Engineer: The surface this antibody Fv covers is a mostly helical patch, with a short stretch of loop, on the regulatory protein zeste from Portunus trituberculatus.

Target sequence: MITEVLVELVKEHFDVLNDKSTKFYALNKKAQAWQEIAGKFCDSTGHLKTPLQLHKIWENIKASRLATLKRPAAVGPLE

Starting design: VH: EVQLQQSGPELVKPGASVKISCKTSGYTSTTYNMYWVKQSLGKSLEWIGGNIGDGIYTTYKQFFKGKATLTVDKSSSTAYMELRSLTSEDSAVYYCARTLNPKVFPPAFWGQGTSVTVSS VL: DIVMTQSQKFMSTSVGDRVSVTCKSSQNVENDLAWYQQKPGQSPKALIYSASTRYSGVPDHFTGSGSGTDFTLTISNVQSADLAEYFCQQLDDPPATFGGGTKLEIK

How do they meet?

Analyst: Every structure and binding effect discussed here is computed, not measured. H: and L: mark the binder's heavy and light chains, each numbered sequentially, and target residues have no prefix.

Target Phe24 lies against H:Tyr35, H:Trp47, L:Pro94 and L:Ala96. Nearby, L:Asp92 forms a salt bridge with Lys23, and L:Asp93 hydrogen-bonds to Thr22. H:Asn33 and H:Ile52 meet Asn28, while H:Ile56 and H:Tyr57 cover the area around Trp34.

Engineer: What does H:N33H/H:Y57T do, in CDR-H1 and CDR-H2?

Analyst: Predicted binding is about the same, so the start remains the running best. Histidine packs against Asn28 where asparagine makes a hydrogen bond. Tyrosine touches Leu27, Lys30, Ala31, Trp34 and His55 and hydrogen-bonds to Trp34, whereas threonine only grazes Leu27. New contacts elsewhere, including CDR-H3 with Tyr25 and Asn28, may offset the loss.

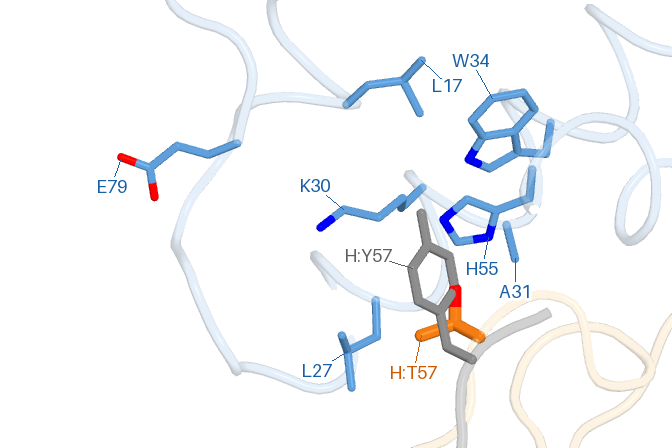
H:Y57T is shown with the old side chain gray, the new one orange, and target residues including Leu27, Lys30 and Trp34 blue. Here and below, any dashes link polar atoms that lie close in one sampled model; the description keeps to bonds found in a majority of the models.

Engineer: And a leucine there, H:Y57L?

Analyst: Predicted affinity decreases. Leucine keeps Leu27 and Lys30 but loses Ala31, Trp34 and His55, along with the hydrogen bond. Hydrophobic character alone seems unable to replace tyrosine's long ring and hydroxyl.

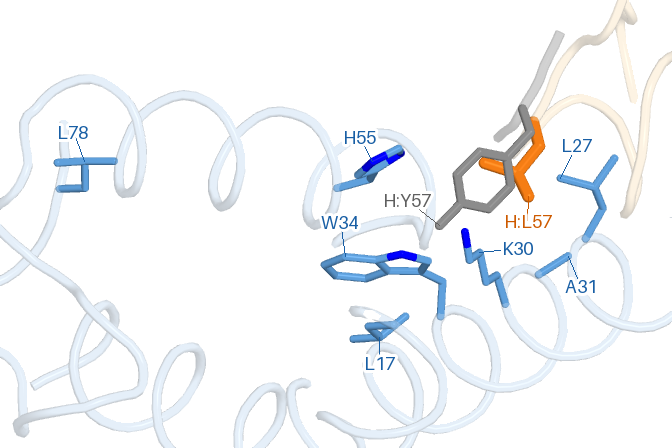
H:Y57L appears beside target Leu27, Lys30, Trp34 and His55.

Engineer: What about H:Y57S?

Analyst: It is expected to hurt. Of tyrosine's partners, only Leu27 remains, and faintly. Serine has a hydroxyl too, but probably holds it too near the backbone to reach Trp34.

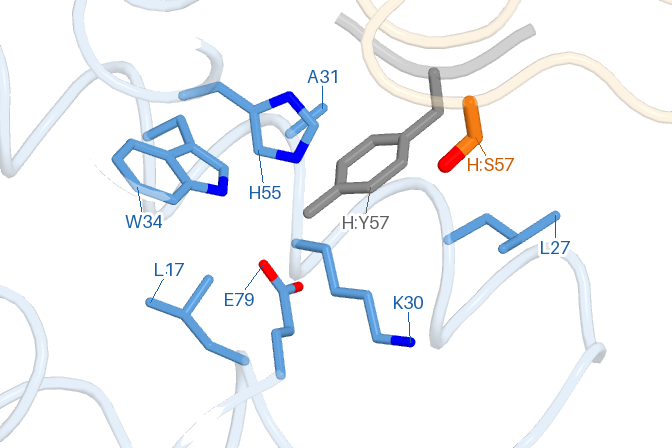
H:Y57S is drawn with target Leu27, Ala31 and Trp34.

Engineer: How does the neighboring change H:I56Q fare?

Analyst: Predicted binding is weaker. Isoleucine rests against Ala31, Trp34, Pro51, Leu52 and His55. Glutamine keeps Trp34, Pro51 and Leu52 and has a backbone hydrogen bond to His55, but the packing with Ala31 and His55 goes. A polar amide likely suits this largely nonpolar surface less well.

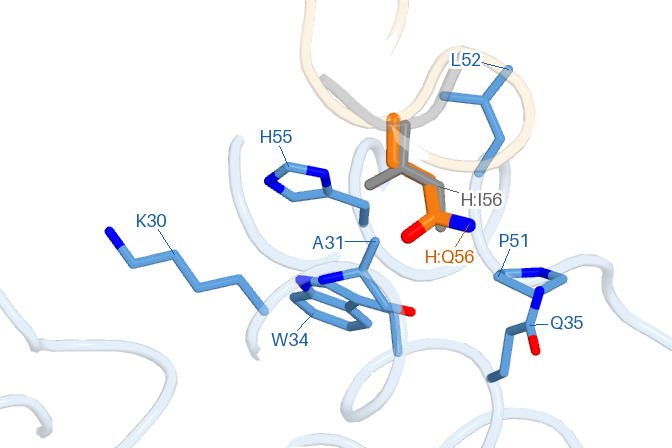
H:I56Q is shown among target Trp34, Pro51, Leu52 and His55.

Engineer: And H:I56H?

Analyst: Predicted affinity decreases here too. Histidine also retains Trp34, Pro51 and Leu52 while losing Ala31 and His55, which suggests that isoleucine's branched hydrocarbon fits better than either polar replacement.

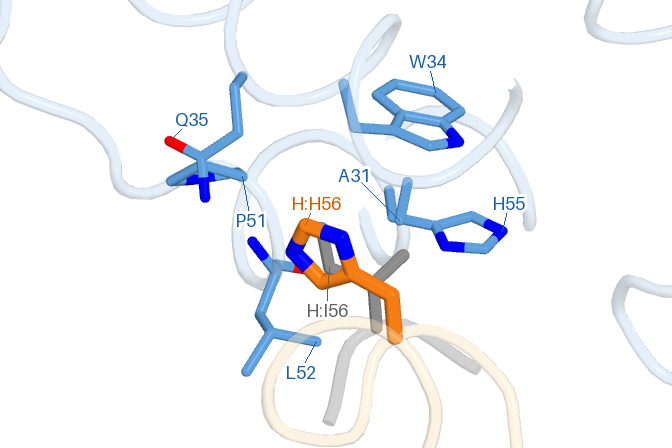
H:I56H appears with target Ala31, Trp34, Pro51 and Leu52.

Engineer: What does H:Y57T do by itself?

Analyst: Alone, it is expected to hurt. Threonine contacts just Leu27, giving up the rest of tyrosine's packing and its bond to Trp34. Since the paired candidate comes out level, H:N33H appears to compensate in that setting, though its effect alone is unknown.

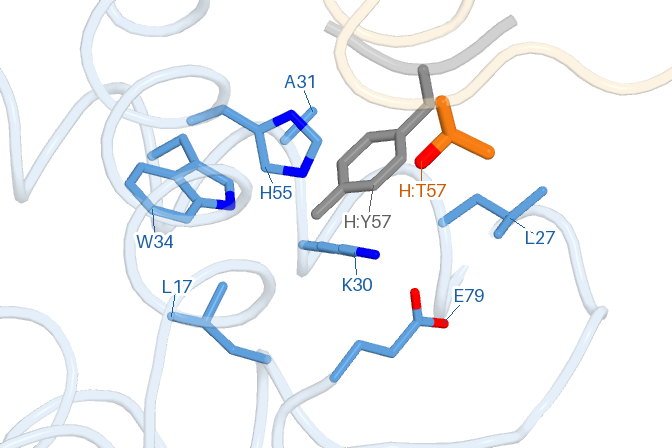
H:Y57T is drawn near target Leu27, Lys30, Trp34 and His55.

Engineer: In CDR-H1, what about H:Y35A?

Analyst: Predicted affinity is essentially unchanged, and the change is not kept. Alanine loses tyrosine's contact with Phe24. Meanwhile Asn28 loses H:Ile52 and gains a backbone hydrogen bond with H:Pro102. The ring looks dispensable, or else that new bond makes up for it.

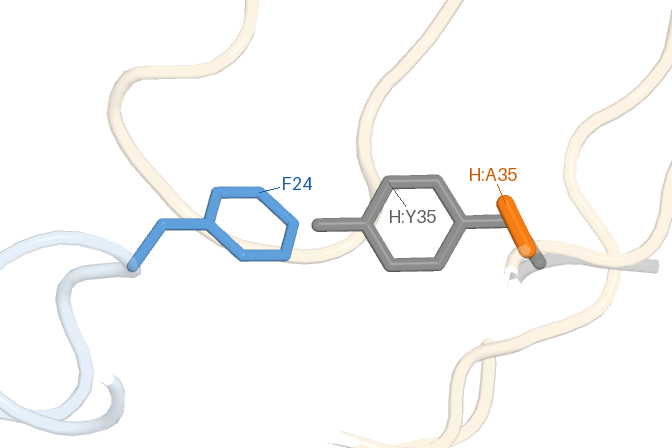
H:Y35A is shown with target Phe24.

Engineer: What happens with L:A96K, in CDR-L3?

Analyst: Predicted binding is far weaker. Alanine sits directly against Phe24, and with lysine the antibody has no reliable placement on the target, so new contacts cannot be read. Plausibly, a long charged side chain cannot be accommodated so close to that ring.

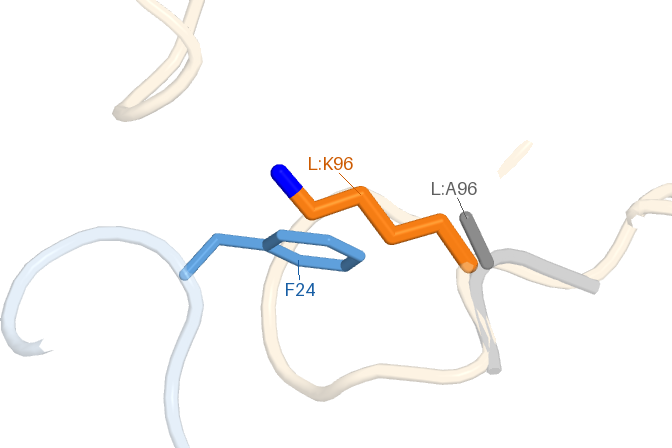
L:A96K is laid onto the earlier design's pose beside target Phe24.

Engineer: Back in the heavy chain, how about H:Y35I?

Analyst: This one is expected to hurt, leaving the start as the running best. As with alanine, the Phe24 contact disappears and H:Ile52 leaves Asn28, but no H:Pro102 bond appears. That difference, or isoleucine's branching near the backbone, may matter. Losing Phe24 cannot by itself explain both outcomes.

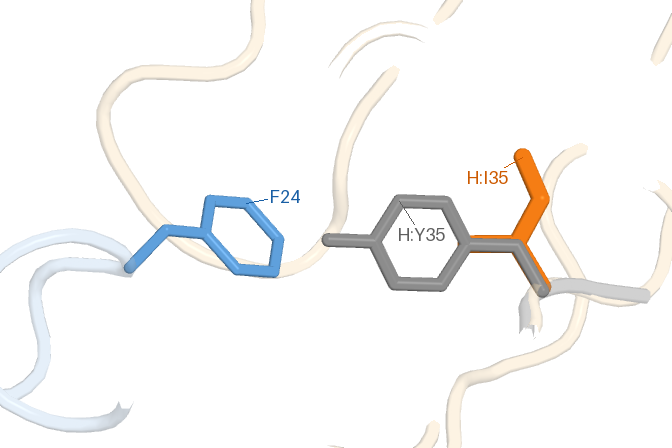
H:Y35I appears with target Phe24.

Engineer: What does L:D32Y do in CDR-L1?

Analyst: Predicted affinity increases, and this candidate becomes the running best. Aspartate has no consistent target contact, while tyrosine brushes Tyr25, and H:Phe105 now packs against Tyr25 as well. The direct contact is slight, so the benefit may come from replacing a charge with a ring that helps neighboring aromatics settle together.

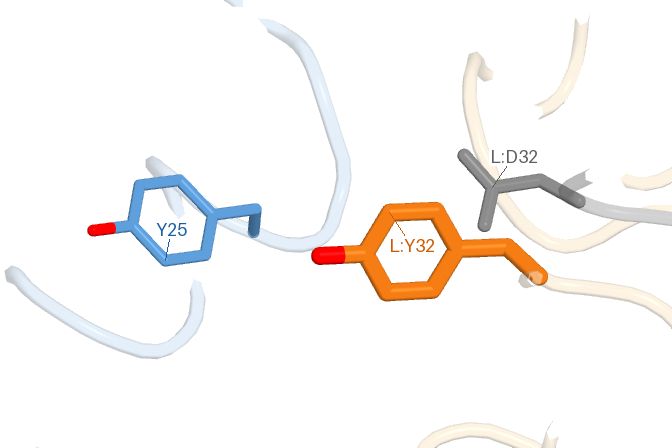
L:D32Y is drawn with target Tyr25.

Engineer: On that background, what about L:L91W in CDR-L3?

Analyst: Predicted binding is stronger, and the change joins L:D32Y in the running best. Leucine hardly reaches Phe24, whereas tryptophan packs against it, although Phe24 loses a contact with H:Ile52. The broad indole probably fills space that leucine leaves open.

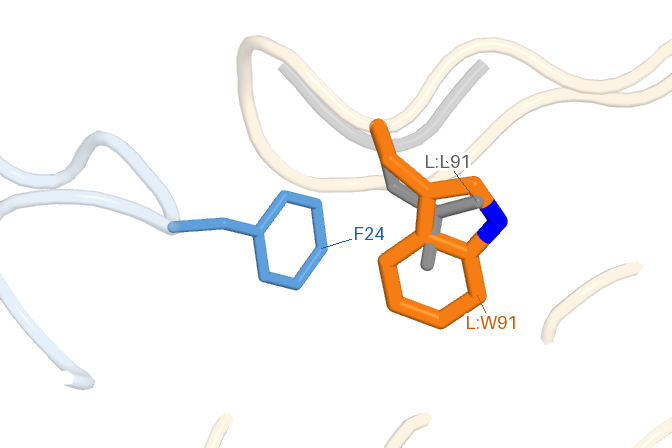
L:L91W is shown beside target Phe24.

Engineer: How does the CDR-H2 pair H:I52Y/H:Y57M fare?

Analyst: Predicted affinity decreases sharply. H:Tyr52 adds Phe24 to isoleucine's contact with Leu27. H:Met57 lies against Leu27, Lys30 and Ala31, but lacks tyrosine's contacts with His55 and Trp34, hydrogen bond included. Both that loss and crowding near Phe24 could contribute, and this candidate does not separate them.

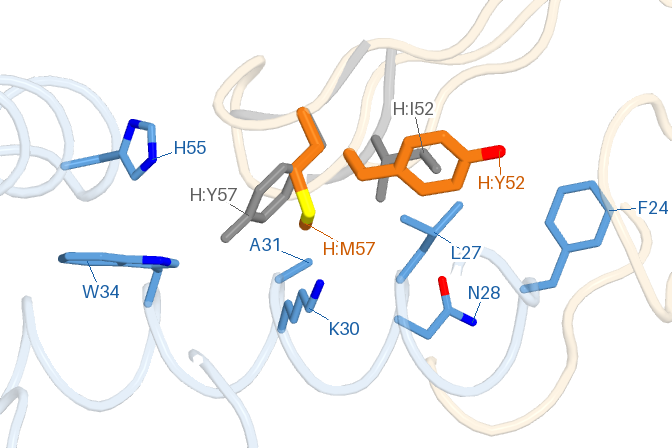
H:I52Y/H:Y57M appears with target Phe24, Leu27, Lys30 and Trp34.

Engineer: And H:P102L/L:P94Q, in CDR-H3 and CDR-L3?

Analyst: The pair is expected to help, and both changes enter the running best. H:Pro102 only skims Asn28, while leucine packs against Ala31 and Gln32 on the helix. L:Pro94 touches Thr22, Lys23 and Phe24, while glutamine keeps Phe24 and hydrogen-bonds to the Thr22 backbone. Loops often leave backbone groups free for an amide, so both changes make chemical sense, but neither can take the credit alone.

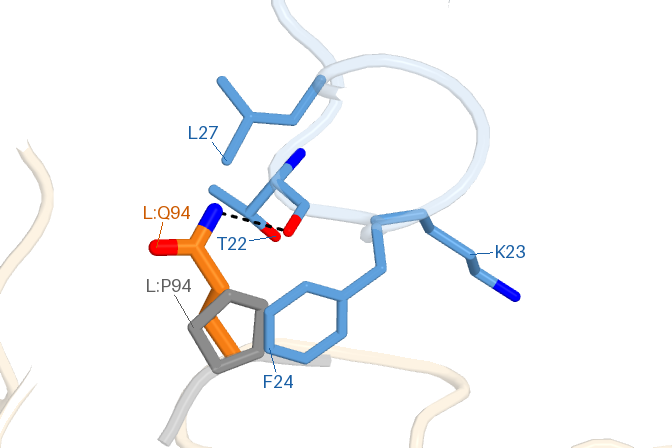
L:P94Q is drawn with target Thr22, Lys23, Phe24 and Leu27.

Engineer: What comes of H:I52W?

Analyst: Predicted binding is weaker. Tryptophan keeps Leu27 and adds Phe24, but H:Tyr35 loses Phe24, and a backbone hydrogen bond between H:Ile56 and His55 disappears. The bulky ring seems to gain its contact by displacing neighbors.

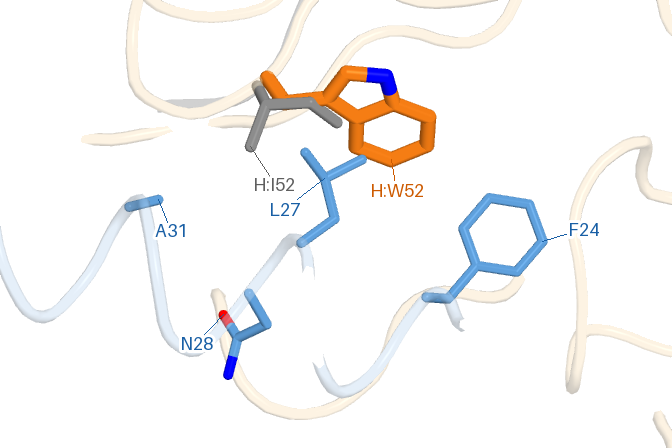
H:I52W is shown near target Phe24, Leu27 and Asn28.

Engineer: And H:T31S, in CDR-H1?

Analyst: Predicted affinity holds steady, so threonine stays. Both residues hydrogen-bond to Gln35, and only threonine also packs against it. Its extra methyl group apparently adds little.

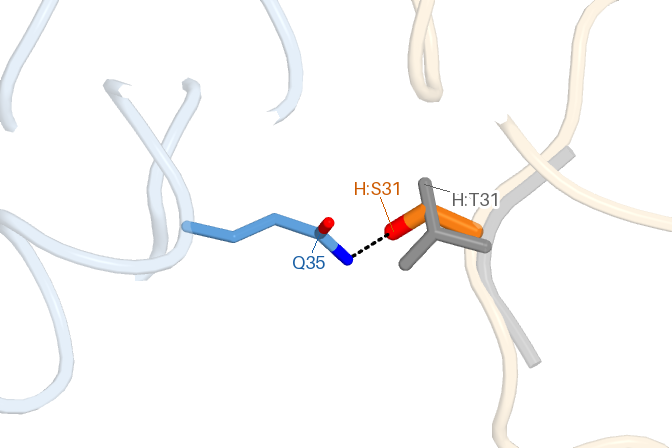
H:T31S appears beside target Gln35.

Engineer: What does H:L102F do?

Analyst: It is expected to hurt. Phenylalanine keeps leucine's contacts with Ala31 and Gln32 and extends to Gln35, yet H:Tyr35 comes away from Phe24. The larger ring may shift the fit across the interface.

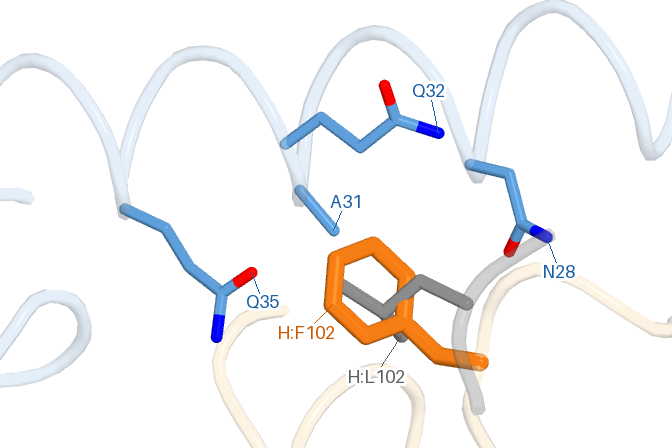
H:L102F is drawn with target Ala31, Gln32 and Gln35.

Engineer: How about H:Y57H?

Analyst: Predicted affinity decreases. Histidine retains only Lys30, losing Leu27, His55 and both the packing and the hydrogen bond with Trp34. H:Ile52 also leaves Leu27, and H:Ile56 loses its backbone bond to His55. A smaller aromatic ring apparently cannot span this site.

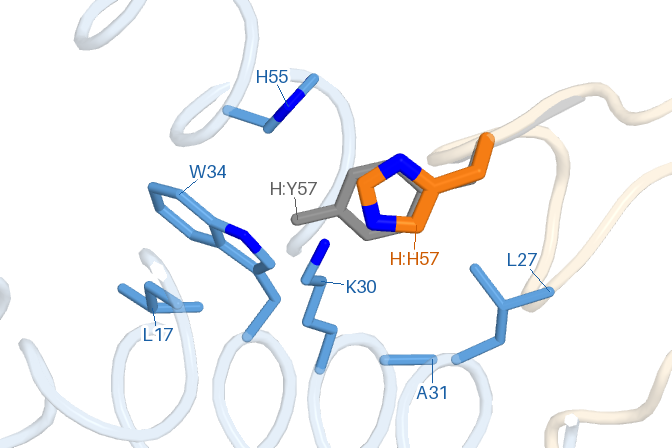
H:Y57H is shown among target Leu27, Lys30, Trp34 and His55.

Engineer: Which design is best overall?

Analyst: The one carrying H:P102L/L:D32Y/L:L91W/L:P94Q. Its predicted binding is far stronger than the start's, and its interface is modelled with confidence.

Final design: VH: EVQLQQSGPELVKPGASVKISCKTSGYTSTTYNMYWVKQSLGKSLEWIGGNIGDGIYTTYKQFFKGKATLTVDKSSSTAYMELRSLTSEDSAVYYCARTLNLKVFPPAFWGQGTSVTVSS VL: DIVMTQSQKFMSTSVGDRVSVTCKSSQNVENYLAWYQQKPGQSPKALIYSASTRYSGVPDHFTGSGSGTDFTLTISNVQSADLAEYFCQQWDDQPATFGGGTKLEIK

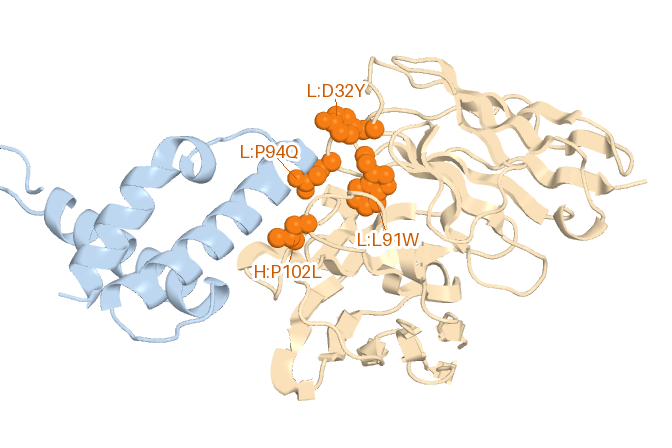
The whole final complex shows the target in pale blue and the binder in pale orange, with side chains that differ from the start as orange spheres.

Engineer: So what does this target want from a binder?

Analyst: The predictions favor close nonpolar packing around target Trp34 and Phe24. At Trp34, that means branched, hydrophobic H:Ile56 and H:Tyr57 with its ring and hydroxyl. At Phe24, it means a large aromatic at L:Trp91 and a small side chain at L:Ala96, with L:Tyr32 and H:Phe105 by neighboring Tyr25.

They also favor, as a pair, aliphatic H:Leu102 against the helix and the amide of L:Gln94 at the loop backbone. The modelled polar contacts include L:Asp92 with Lys23, L:Asp93 with Thr22, H:Asn33 with Asn28, and H:Thr31 with Gln35, where serine also serves.

The predictions disfavor replacing H:Tyr57, polar substitutes for H:Ile56, isoleucine in place of H:Tyr35, and especially lysine in place of L:Ala96. They also argue against bulky rings in place of H:Ile52 or H:Leu102, where an added contact comes with losses elsewhere.